# Edits to a minibinder against dUTP diphosphatase

Target, dUTP diphosphatase: MNIKIKKLHPNAKMPYRANPNDAGADLVAASLELKKDGRIVYGTGLAFEIPKGYVGLLVPRSSCSKMDIQMPNSVGVIDSDYRGEVKAIFRATMSNPITYNIGDRVAQLLIVPIELATFTEVGELSDTERGCGGFGSTGK

Starting binder: MTLKEIIEELEKILEIIQNKIDNDDQSVNDGDFDETVLKIIQYEEPGGPRFDLNFDPDALNPKYYKMYYHVIKQQLDHLKKQQ

Computed backbone of the complex, before any changes:
């Protein structure tokens, strides 16, 4: 699959995988904005043309576990018709946070196929061995 | 702006934020703070990355002054390694 990308910022860098088998492509911060409400916003300077039937999932890198920030939305959802700048948004977990610098890889992007499901209300569902059970209810 | 000028502006901003922290100053959008803090802009080097740090146009919230200080300080320290 080939994703078309528009650079919106002179500092923007193309996404890349550090290793060929990495699930996500790393995104570089082209800019930083500090918000009145305490959000720390890294702009990638990139807009993506994600094909219909797919979603972009913007998730933390493993290096984020060494930082004092977290994504308040857990996962960024990038719809196939979104043409704006992709931004990695964080909140600090403490008042003196270790954070990313401009130029760092601040997030990773996965391109994932999605099912555009329709939903039908019913009075009954089919029976299964699990039924209404939870973890380990069926055994094995 | 040059790298040196950006560094000087960031140092000025950090001094203002530090003074507000030290004096427990809850004021927001005061004239010195608005003019200084909202001026941080890009610099350009031939063949090198540009630096782009922006603030919310409604000024910074006193609740987050310590966080702003440390984020900006970390960026400043990183830029100084490039001098």
């Amino acid at each position: 699959m080939n994703i078309k990308i528009k650079k919106l910022h002179p500092n923007a860098k193309m996404p890349y995988r550090a290793n060929p088998n990495d699930a996500g492509a790393d995104l570089v911060a082209a800019s930083l904005e500090l918000k009145k409400d305490g959000r720390i916003v890294y702009g990638t300077g990139l807009a993506f043309e994600i094909p219909k039937g797919y979603v972009g999932l913007l998730v933390p890198r493993s290096s984020c576990s060494k930082m004092d920030i977290q994504m308040p939305n857990s996962v960024g959802v990038i719809d196939s018709d979104y043409r704006g700048e992709v931004k990695a948004i964080f909140r600090a977990t403490m008042s003196n946070p270790i954070t990313y610098n401009i130029g760092d890889r601040v997030a990773q992007l996965l391109i994932v196929p999605i099912e555009l499901a329709t939903f039908t209300e019913v009075g009954e569902l089919s029976d299964t061995e699990r039924g209404c059970g939870g973890f380990g209810s069926t055994g094995k | 702006m040059t790298l040196k000028e950006i560094i000087e502006e960031l140092e000025k901003i950090l001094e203002i934020i530090q003074n507000k922290i030290d004096n427990d100053d809850q004021s927001v959008n005061d004239g010195d703070f608005d003019e200084t803090v909202l001026k941080i802009i890009q610099y350009e080097e031939p063949g090198g990355p540009r630096f782009d740090l922006n603030f919310d146009p409604d000024a910074l919230n006193p609740k987050y002054y310590k966080m702003y200080y440390h984020v900006i300080k970390q960026q400043l320290d990183h830029l100084k390694k490039q001098q």

All structures and binding outcomes described here were predicted by computer, and none was measured.

## Round 1

In the event of the binder edits Phe55Tyr/Asp56Asn/Gln74Ile, affinity for the target was predicted to fall sharply. On the binder's second strand, Phe55 had packed against target Leu34, and Asp56 had paired with that residue's backbone. In the second helix, Gln74 had hydrogen-bonded to target Thr99 and Asn101, which an isoleucine side chain cannot do. The variant could not be placed reliably on the target, and no single edit could be blamed. The starting design remained the current lead.

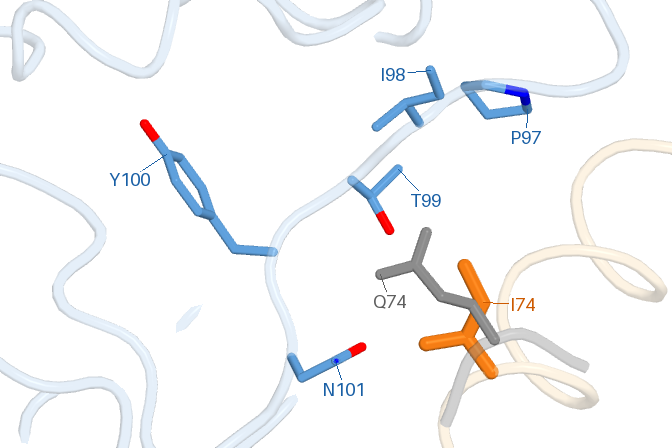
Gln74Ile beside target residues Pro97 to Asn101, with the old side chain gray, the new one orange and the target's residues blue. Only one of the repeated predictions is pictured each time, with dashes for its possible hydrogen bonds; only those that persist from model to model count as bonds in the text.

## Round 2

Arg50Ser was predicted to leave affinity essentially as it was. Arg50, on the second strand, had rested against target Pro10 and Asn11, with a backbone hydrogen bond to the latter. Serine gave up the packing but still hydrogen-bonded to Asn11, suggesting that the long, charged side chain added little. The edit was not kept.

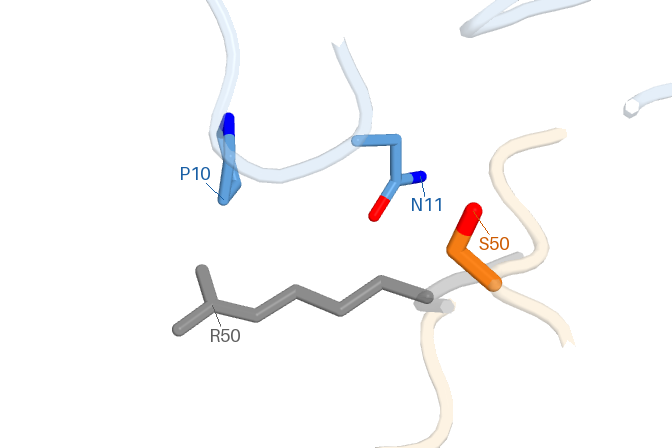
Arg50Ser with target Pro10 and Asn11.

## Round 3

With Asn61Asp, the binder was expected to bind about as tightly. Aspartate in this loop still leaned on target Lys36 but, lacking the amide donor, no longer hydrogen-bonded to its backbone. That bond was perhaps dispensable, or offset by placing a negative charge near lysine. The current lead kept Asn61.

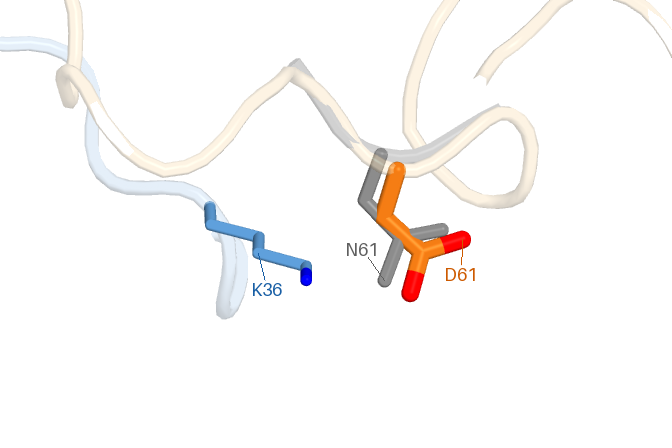
Asn61Asp with target Lys36.

## Round 4

When Asp52Met was modeled, the stability of the complex was little affected. This second-strand position lost its hydrogen bond and packing with target His9, while still touching target Ser31 and pairing with the backbone of Leu32. Binder Asp56 gained a salt bridge to target Lys35. The backbone pairing may have mattered more than the side chain. The edit was not adopted.

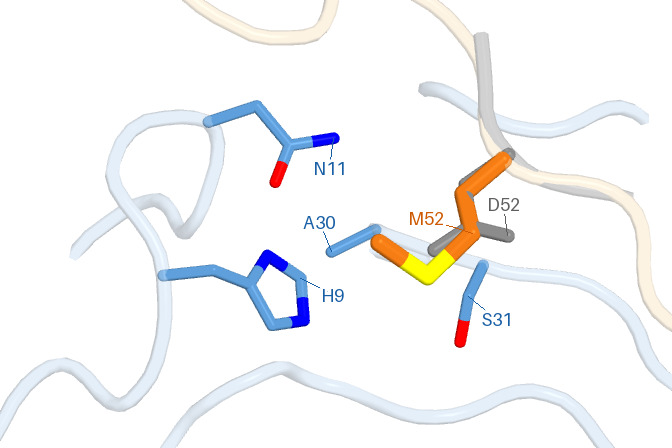
Asp52Met with target His9, Asn11, Ala30 and Ser31.

## Round 5

Upon His70Tyr, the complex was predicted to form about as readily. Both rings lay against target Asn96 from the second helix, and the larger tyrosine found no additional partner. The current lead was unchanged.

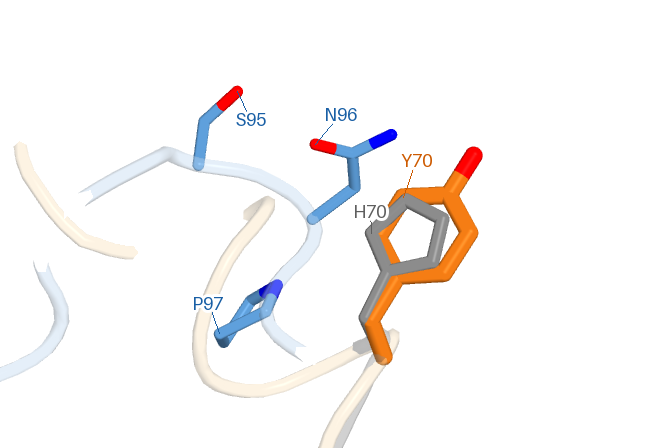
His70Tyr with target Ser95, Asn96 and Pro97.

## Round 6

The Val28Gly variant was predicted to bind the target better and became the current lead. Neither residue made lasting contact with the target from this loop. Binder Asp56 gained a salt bridge to target Lys35 while also approaching the like-charged target Glu33, but the same bridge had appeared without benefit in round 4. Glycine may have relaxed the loop; the contacts did not explain the gain.

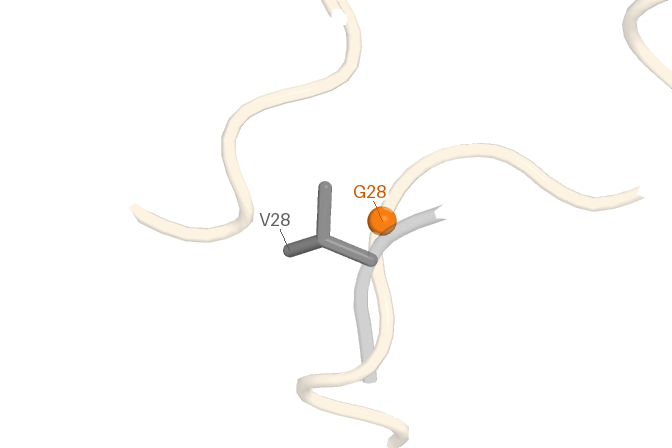
Val28Gly, with no target residue near enough to be drawn.

## Round 7

In the event of Ala59Ile, affinity was predicted to increase. Alanine in this loop had only grazed target Leu34, Lys35 and Lys36, whereas isoleucine packed against them. The larger hydrophobic side chain probably filled space beside the leucine and the aliphatic stems of the lysines. Binder Pro49 also gained a backbone hydrogen bond to target Asn11. The edit joined Gly28 in the current lead.

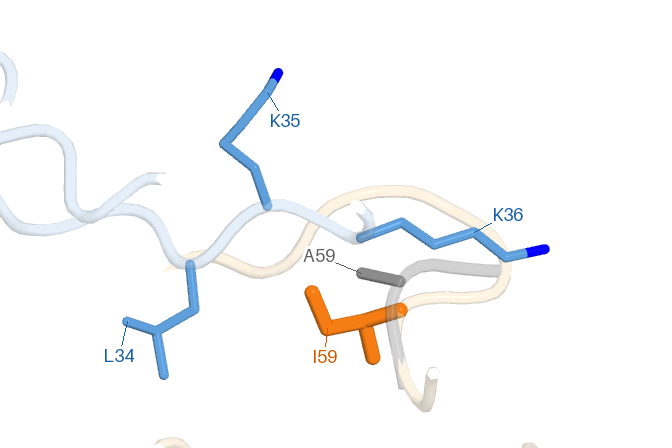
Ala59Ile with target Leu34, Lys35 and Lys36.

## Round 8

Lys66His left predicted affinity much as it was. Histidine rested on target Ser95 from the second helix just as lysine had, so this contact did not appear to need a full positive charge. The current lead retained Lys66.

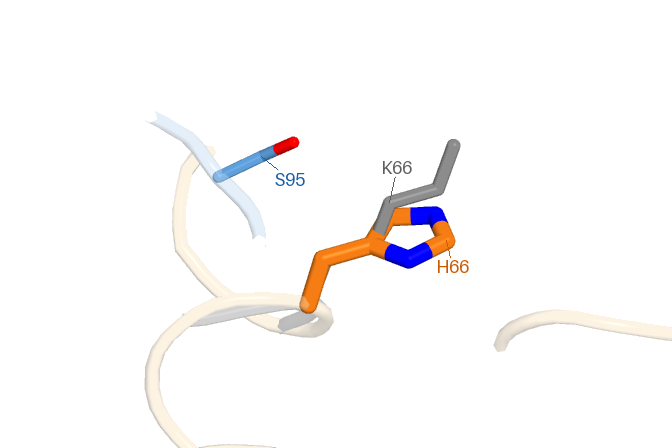
Lys66His with target Ser95.

## Round 9

With Pro49Asp/Tyr64Arg/Gln75Arg, the binder was expected to bind far less tightly. Position 49, on the second strand, lost its backbone hydrogen bond to target Asn11. Loop residue Arg64 preserved the tyrosine's contacts with target Asp37 and Gly38 but brought a positive charge close to target Arg91. In the helix, Gln75 had packed on target Leu32 and Asn101 and hydrogen-bonded along Tyr100 to Ile102; arginine merely rested on Ile102. Binder Tyr68 also lost its packing on target Leu34. Charge repulsion and lost hydrogen bonds were both plausible causes, and all three edits were discarded.

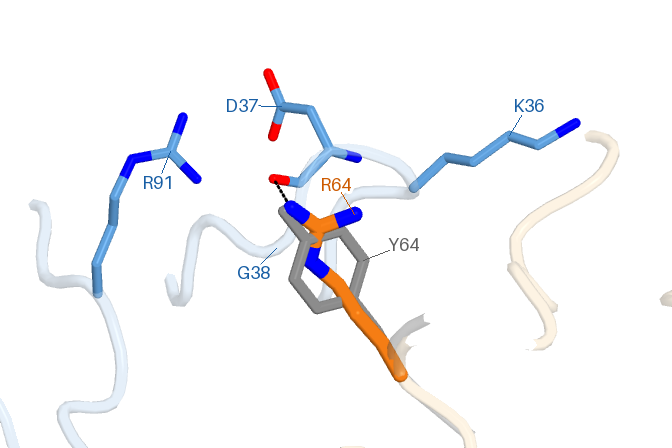
Tyr64Arg with target Lys36, Asp37, Gly38 and Arg91.

## Round 10

When Tyr68Phe was modeled, the complex was destabilized. The ring still packed on target Leu34 from the second helix, but the hydrogen bonds to the backbone of target Lys35 and Lys36 disappeared with the hydroxyl, the likeliest reason for the decline. Binder Met67 gained contact with target Ala92, while binder Lys66 left target Ser95. Tyr68 was retained.

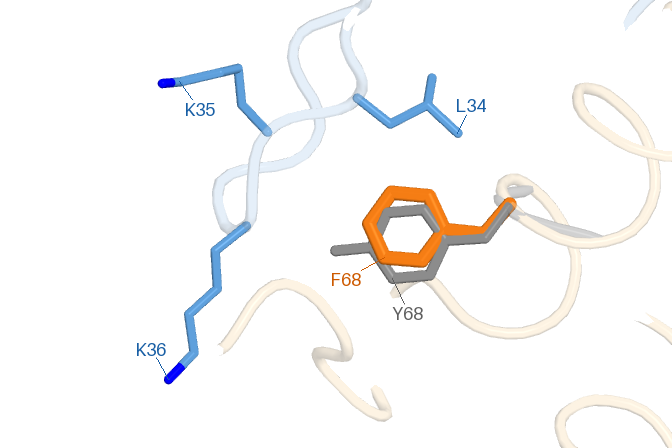
Tyr68Phe with target Leu34, Lys35 and Lys36.

## Round 11

Upon Asp30Trp/Glu35Leu/Glu44Asp, the complex was predicted to form more readily, and this variant became the current lead. None of the original residues had made sustained contact with the target. Now loop residues Trp30 and Leu35 packed against target Lys36, and Leu35 also paired with its backbone. On the first strand, Asp44 packed on target Asn11, bonded to it through the backbone and formed a salt bridge with target Lys13.

The binding pose changed as well. Binder Gly28 and Phe33 reached target Lys36, and binder Asp32 met target Asp37, while Pro49, Arg50 and Phe51 lost contacts. In effect, the first strand replaced the second along the target's edge. Nonpolar cover for the Lys36 stem and the new charge pair may both have helped, but the gain could not be assigned to one edit.

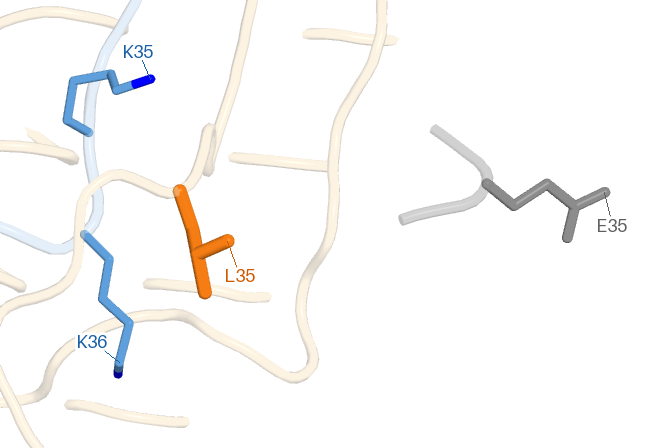
Glu35Leu with target Lys35 and Lys36, the old binder superimposed on the new pose.

## Round 12

The Gln75Arg variant was predicted to bind the target much worse and was rejected. Gln75 had packed on target Leu32, Asn101 and Ile102 and hydrogen-bonded to the Ile102 backbone. As in round 9, arginine kept only the Ile102 packing, suggesting that the site suited a shorter, neutral amide. The pose shifted: binder Gly28, Trp30 and Asp32 lost their contacts with target Lys36 and Asp37, and second-strand residues Leu53 and Asn54 returned to the interface.

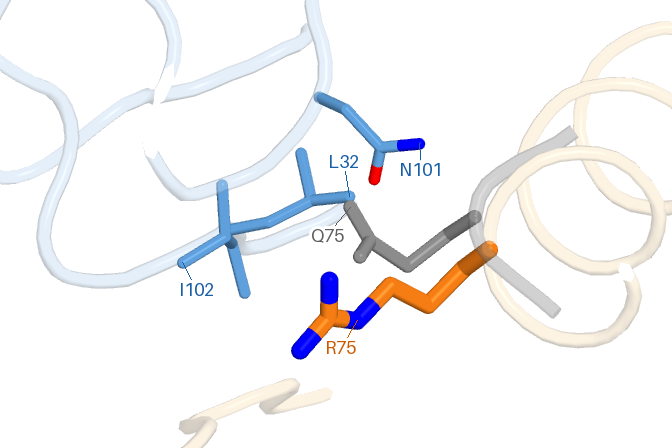
Gln75Arg with target Leu32, Asn101 and Ile102.

## Round 13

In the event of Asn61Lys, affinity was predicted to drop steeply. Lysine still touched target Lys36 but lost the hydrogen bond to its backbone. Again the loop spanning Gly28 to Asp32 let go and the second strand re-engaged. Aspartate had lost that bond without penalty in round 3, albeit in the earlier pose, so length or positive charge beside Lys36 seemed the likelier problem. The current lead kept Asn61.

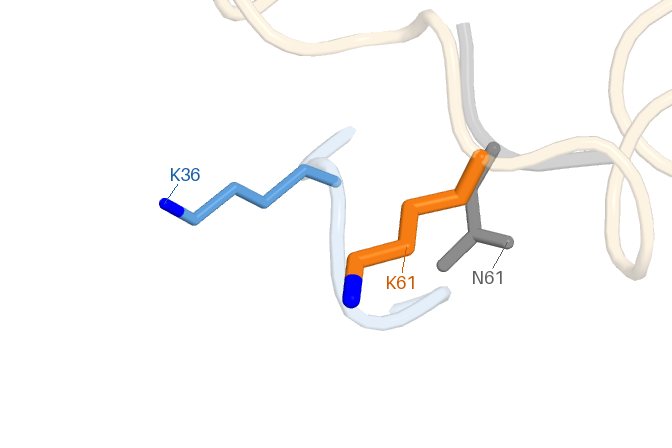
Asn61Lys with target Lys36.

## Round 14

Asp44Gln greatly weakened predicted affinity and was not kept. Glutamine held none of the contacts that aspartate had made with target Asn11 and Lys13. The loop carrying binder Trp30 detached, and the second strand returned. Being neutral, glutamine could not form the salt bridge, which may have anchored this end of the first strand. Length might also have mattered, since the original glutamate had made no lasting contact either.

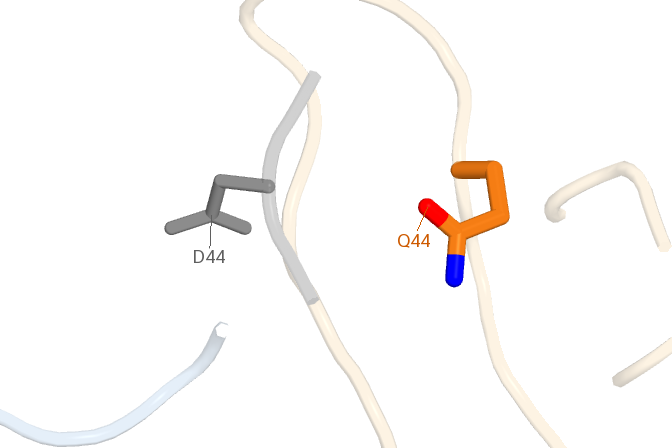
Asp44Gln, the old binder superimposed on the new pose, with no target residue near enough to be drawn.

## Round 15

With Phe33Met/Tyr43Arg/Gln74Gly, the binder was expected to bind far less tightly. Loop residue Phe33 had packed on target Lys36 and paired with the backbone of Asp37, and first-strand Tyr43 had brushed target Asn11; neither replacement stayed in contact. Glycine removed the hydrogen bonds of Gln74 to target Thr99 and Asn101 and may also have weakened the helix. The pose slid back toward the second strand. The individual effects could not be separated, and the current lead stood.

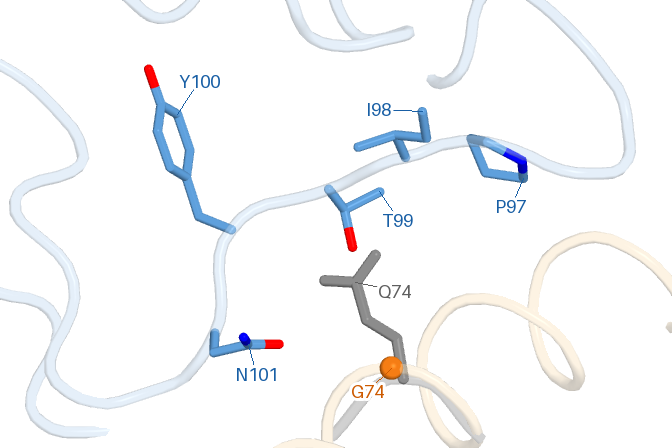
Gln74Gly with target residues Pro97 to Asn101.

## Round 16

When Lys39Met was modeled, the complex was strongly destabilized. Lys39, on the first strand, had lain against target Glu33, whereas methionine made no persistent contact. The Trp30 loop withdrew, and binder Phe51 and Asp52 returned to the target. Although no salt bridge had been seen, a positive charge beside Glu33 may have favored the first-strand pose. The edit was dropped.

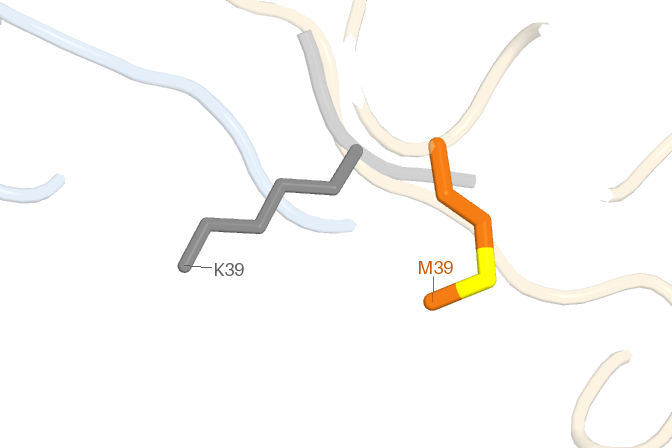
Lys39Met, the old binder superimposed on the new pose, with no target residue near enough to be drawn.

## Round 17

Upon Tyr43Leu, the complex was predicted to form much less readily. Leucine lost the faint contact with target Asn11, and once more the Trp30 loop released as the second strand came back. So slight a contact did not explain the large decline; the tyrosine may instead have supported the binder's own fold. It stayed in the current lead.

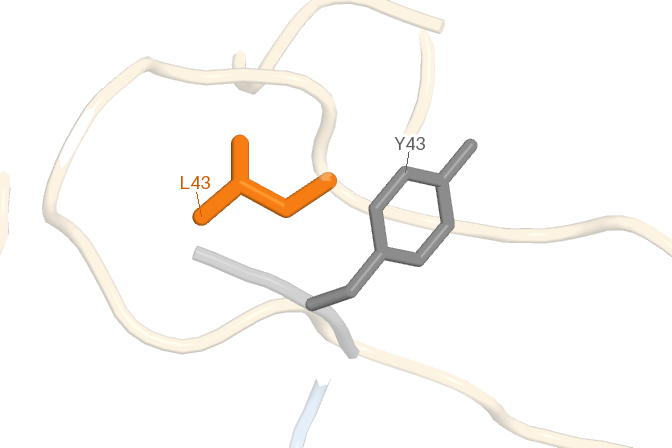
Tyr43Leu, the old binder superimposed on the new pose, with no target residue near enough to be drawn.

## Round 18

The Leu38Ile/Ile41Thr/His70Asn variant was predicted to bind the target about as well. On the first strand, Ile38 preserved the backbone pairing and packing with target Leu34, while Thr41 kept target Ser31 but lost His9. In the helix, Asn70 still touched target Asn96 and added a hydrogen bond to the Ser95 backbone. Binder Phe33 and Lys66 lost packing, and Val71 reached target Pro97. Gains and losses may have canceled, and the edits were not carried forward.

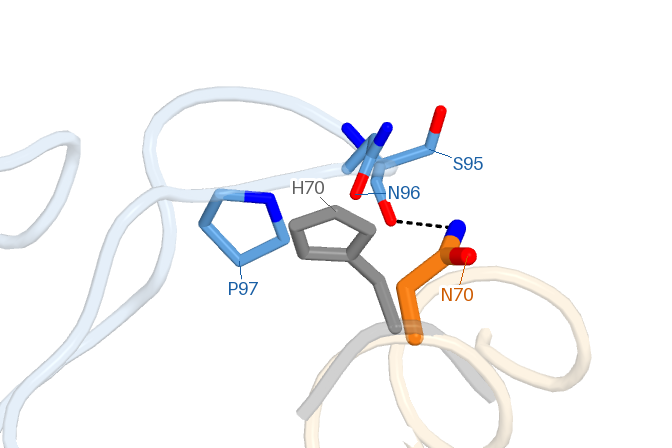
His70Asn with target Ser95, Asn96 and Pro97.

## Best design and the target's preferences

The best design was the round 11 lead, carrying Val28Gly/Asp30Trp/Glu35Leu/Glu44Asp/Ala59Ile. It was predicted to bind far better than the starting design, through a confidently modeled interface.

Final binder: MTLKEIIEELEKILEIIQNKIDNDDQSGNWGDFDLTVLKIIQYDEPGGPRFDLNFDPDILNPKYYKMYYHVIKQQLDHLKKQQ

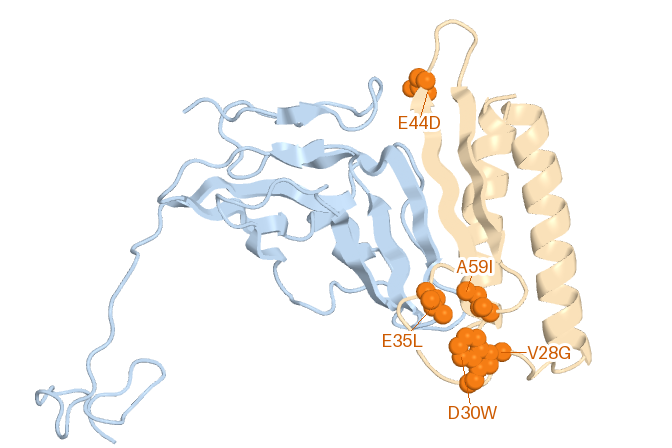
The final complex, with the target pale blue, the binder pale orange and side chains that differ from the start as orange spheres.

The predictions favored a binder strand, Val37 to Gln42, paired with the backbone of target Ala30, Leu32 and Leu34. Beside it they favored nonpolar loop residues (Trp30, Phe33, Leu35) around target Lys36, with glycine at binder position 28 and asparagine at 61. Isoleucine at 59 had helped in the earlier pose but finally retained only a backbone bond. The strand appeared to need a positive Lys39 near target Glu33, a negative Asp44 facing target Lys13, and Tyr43.

On the binder's helix, hydrophobic Met67, Val71 and Ile72 covered a patch formed by target Leu32, Leu34, Ile40 and Pro97. The models favored the hydroxyl of Tyr68 against the target Lys35 backbone and a neutral amide at Gln75 against target Ile102. Gln74 bonded to target Thr99 and Asn101, though it was never tested alone. Binder positions 66 and 70 tolerated the replacements tried.

The predictions disfavored arginine at binder position 75, lysine at 61, phenylalanine at 68, leucine at 43, and neutral replacements at 39 or 44. Large predicted losses repeatedly coincided with the binder's loop leaving target Lys36 and Asp37.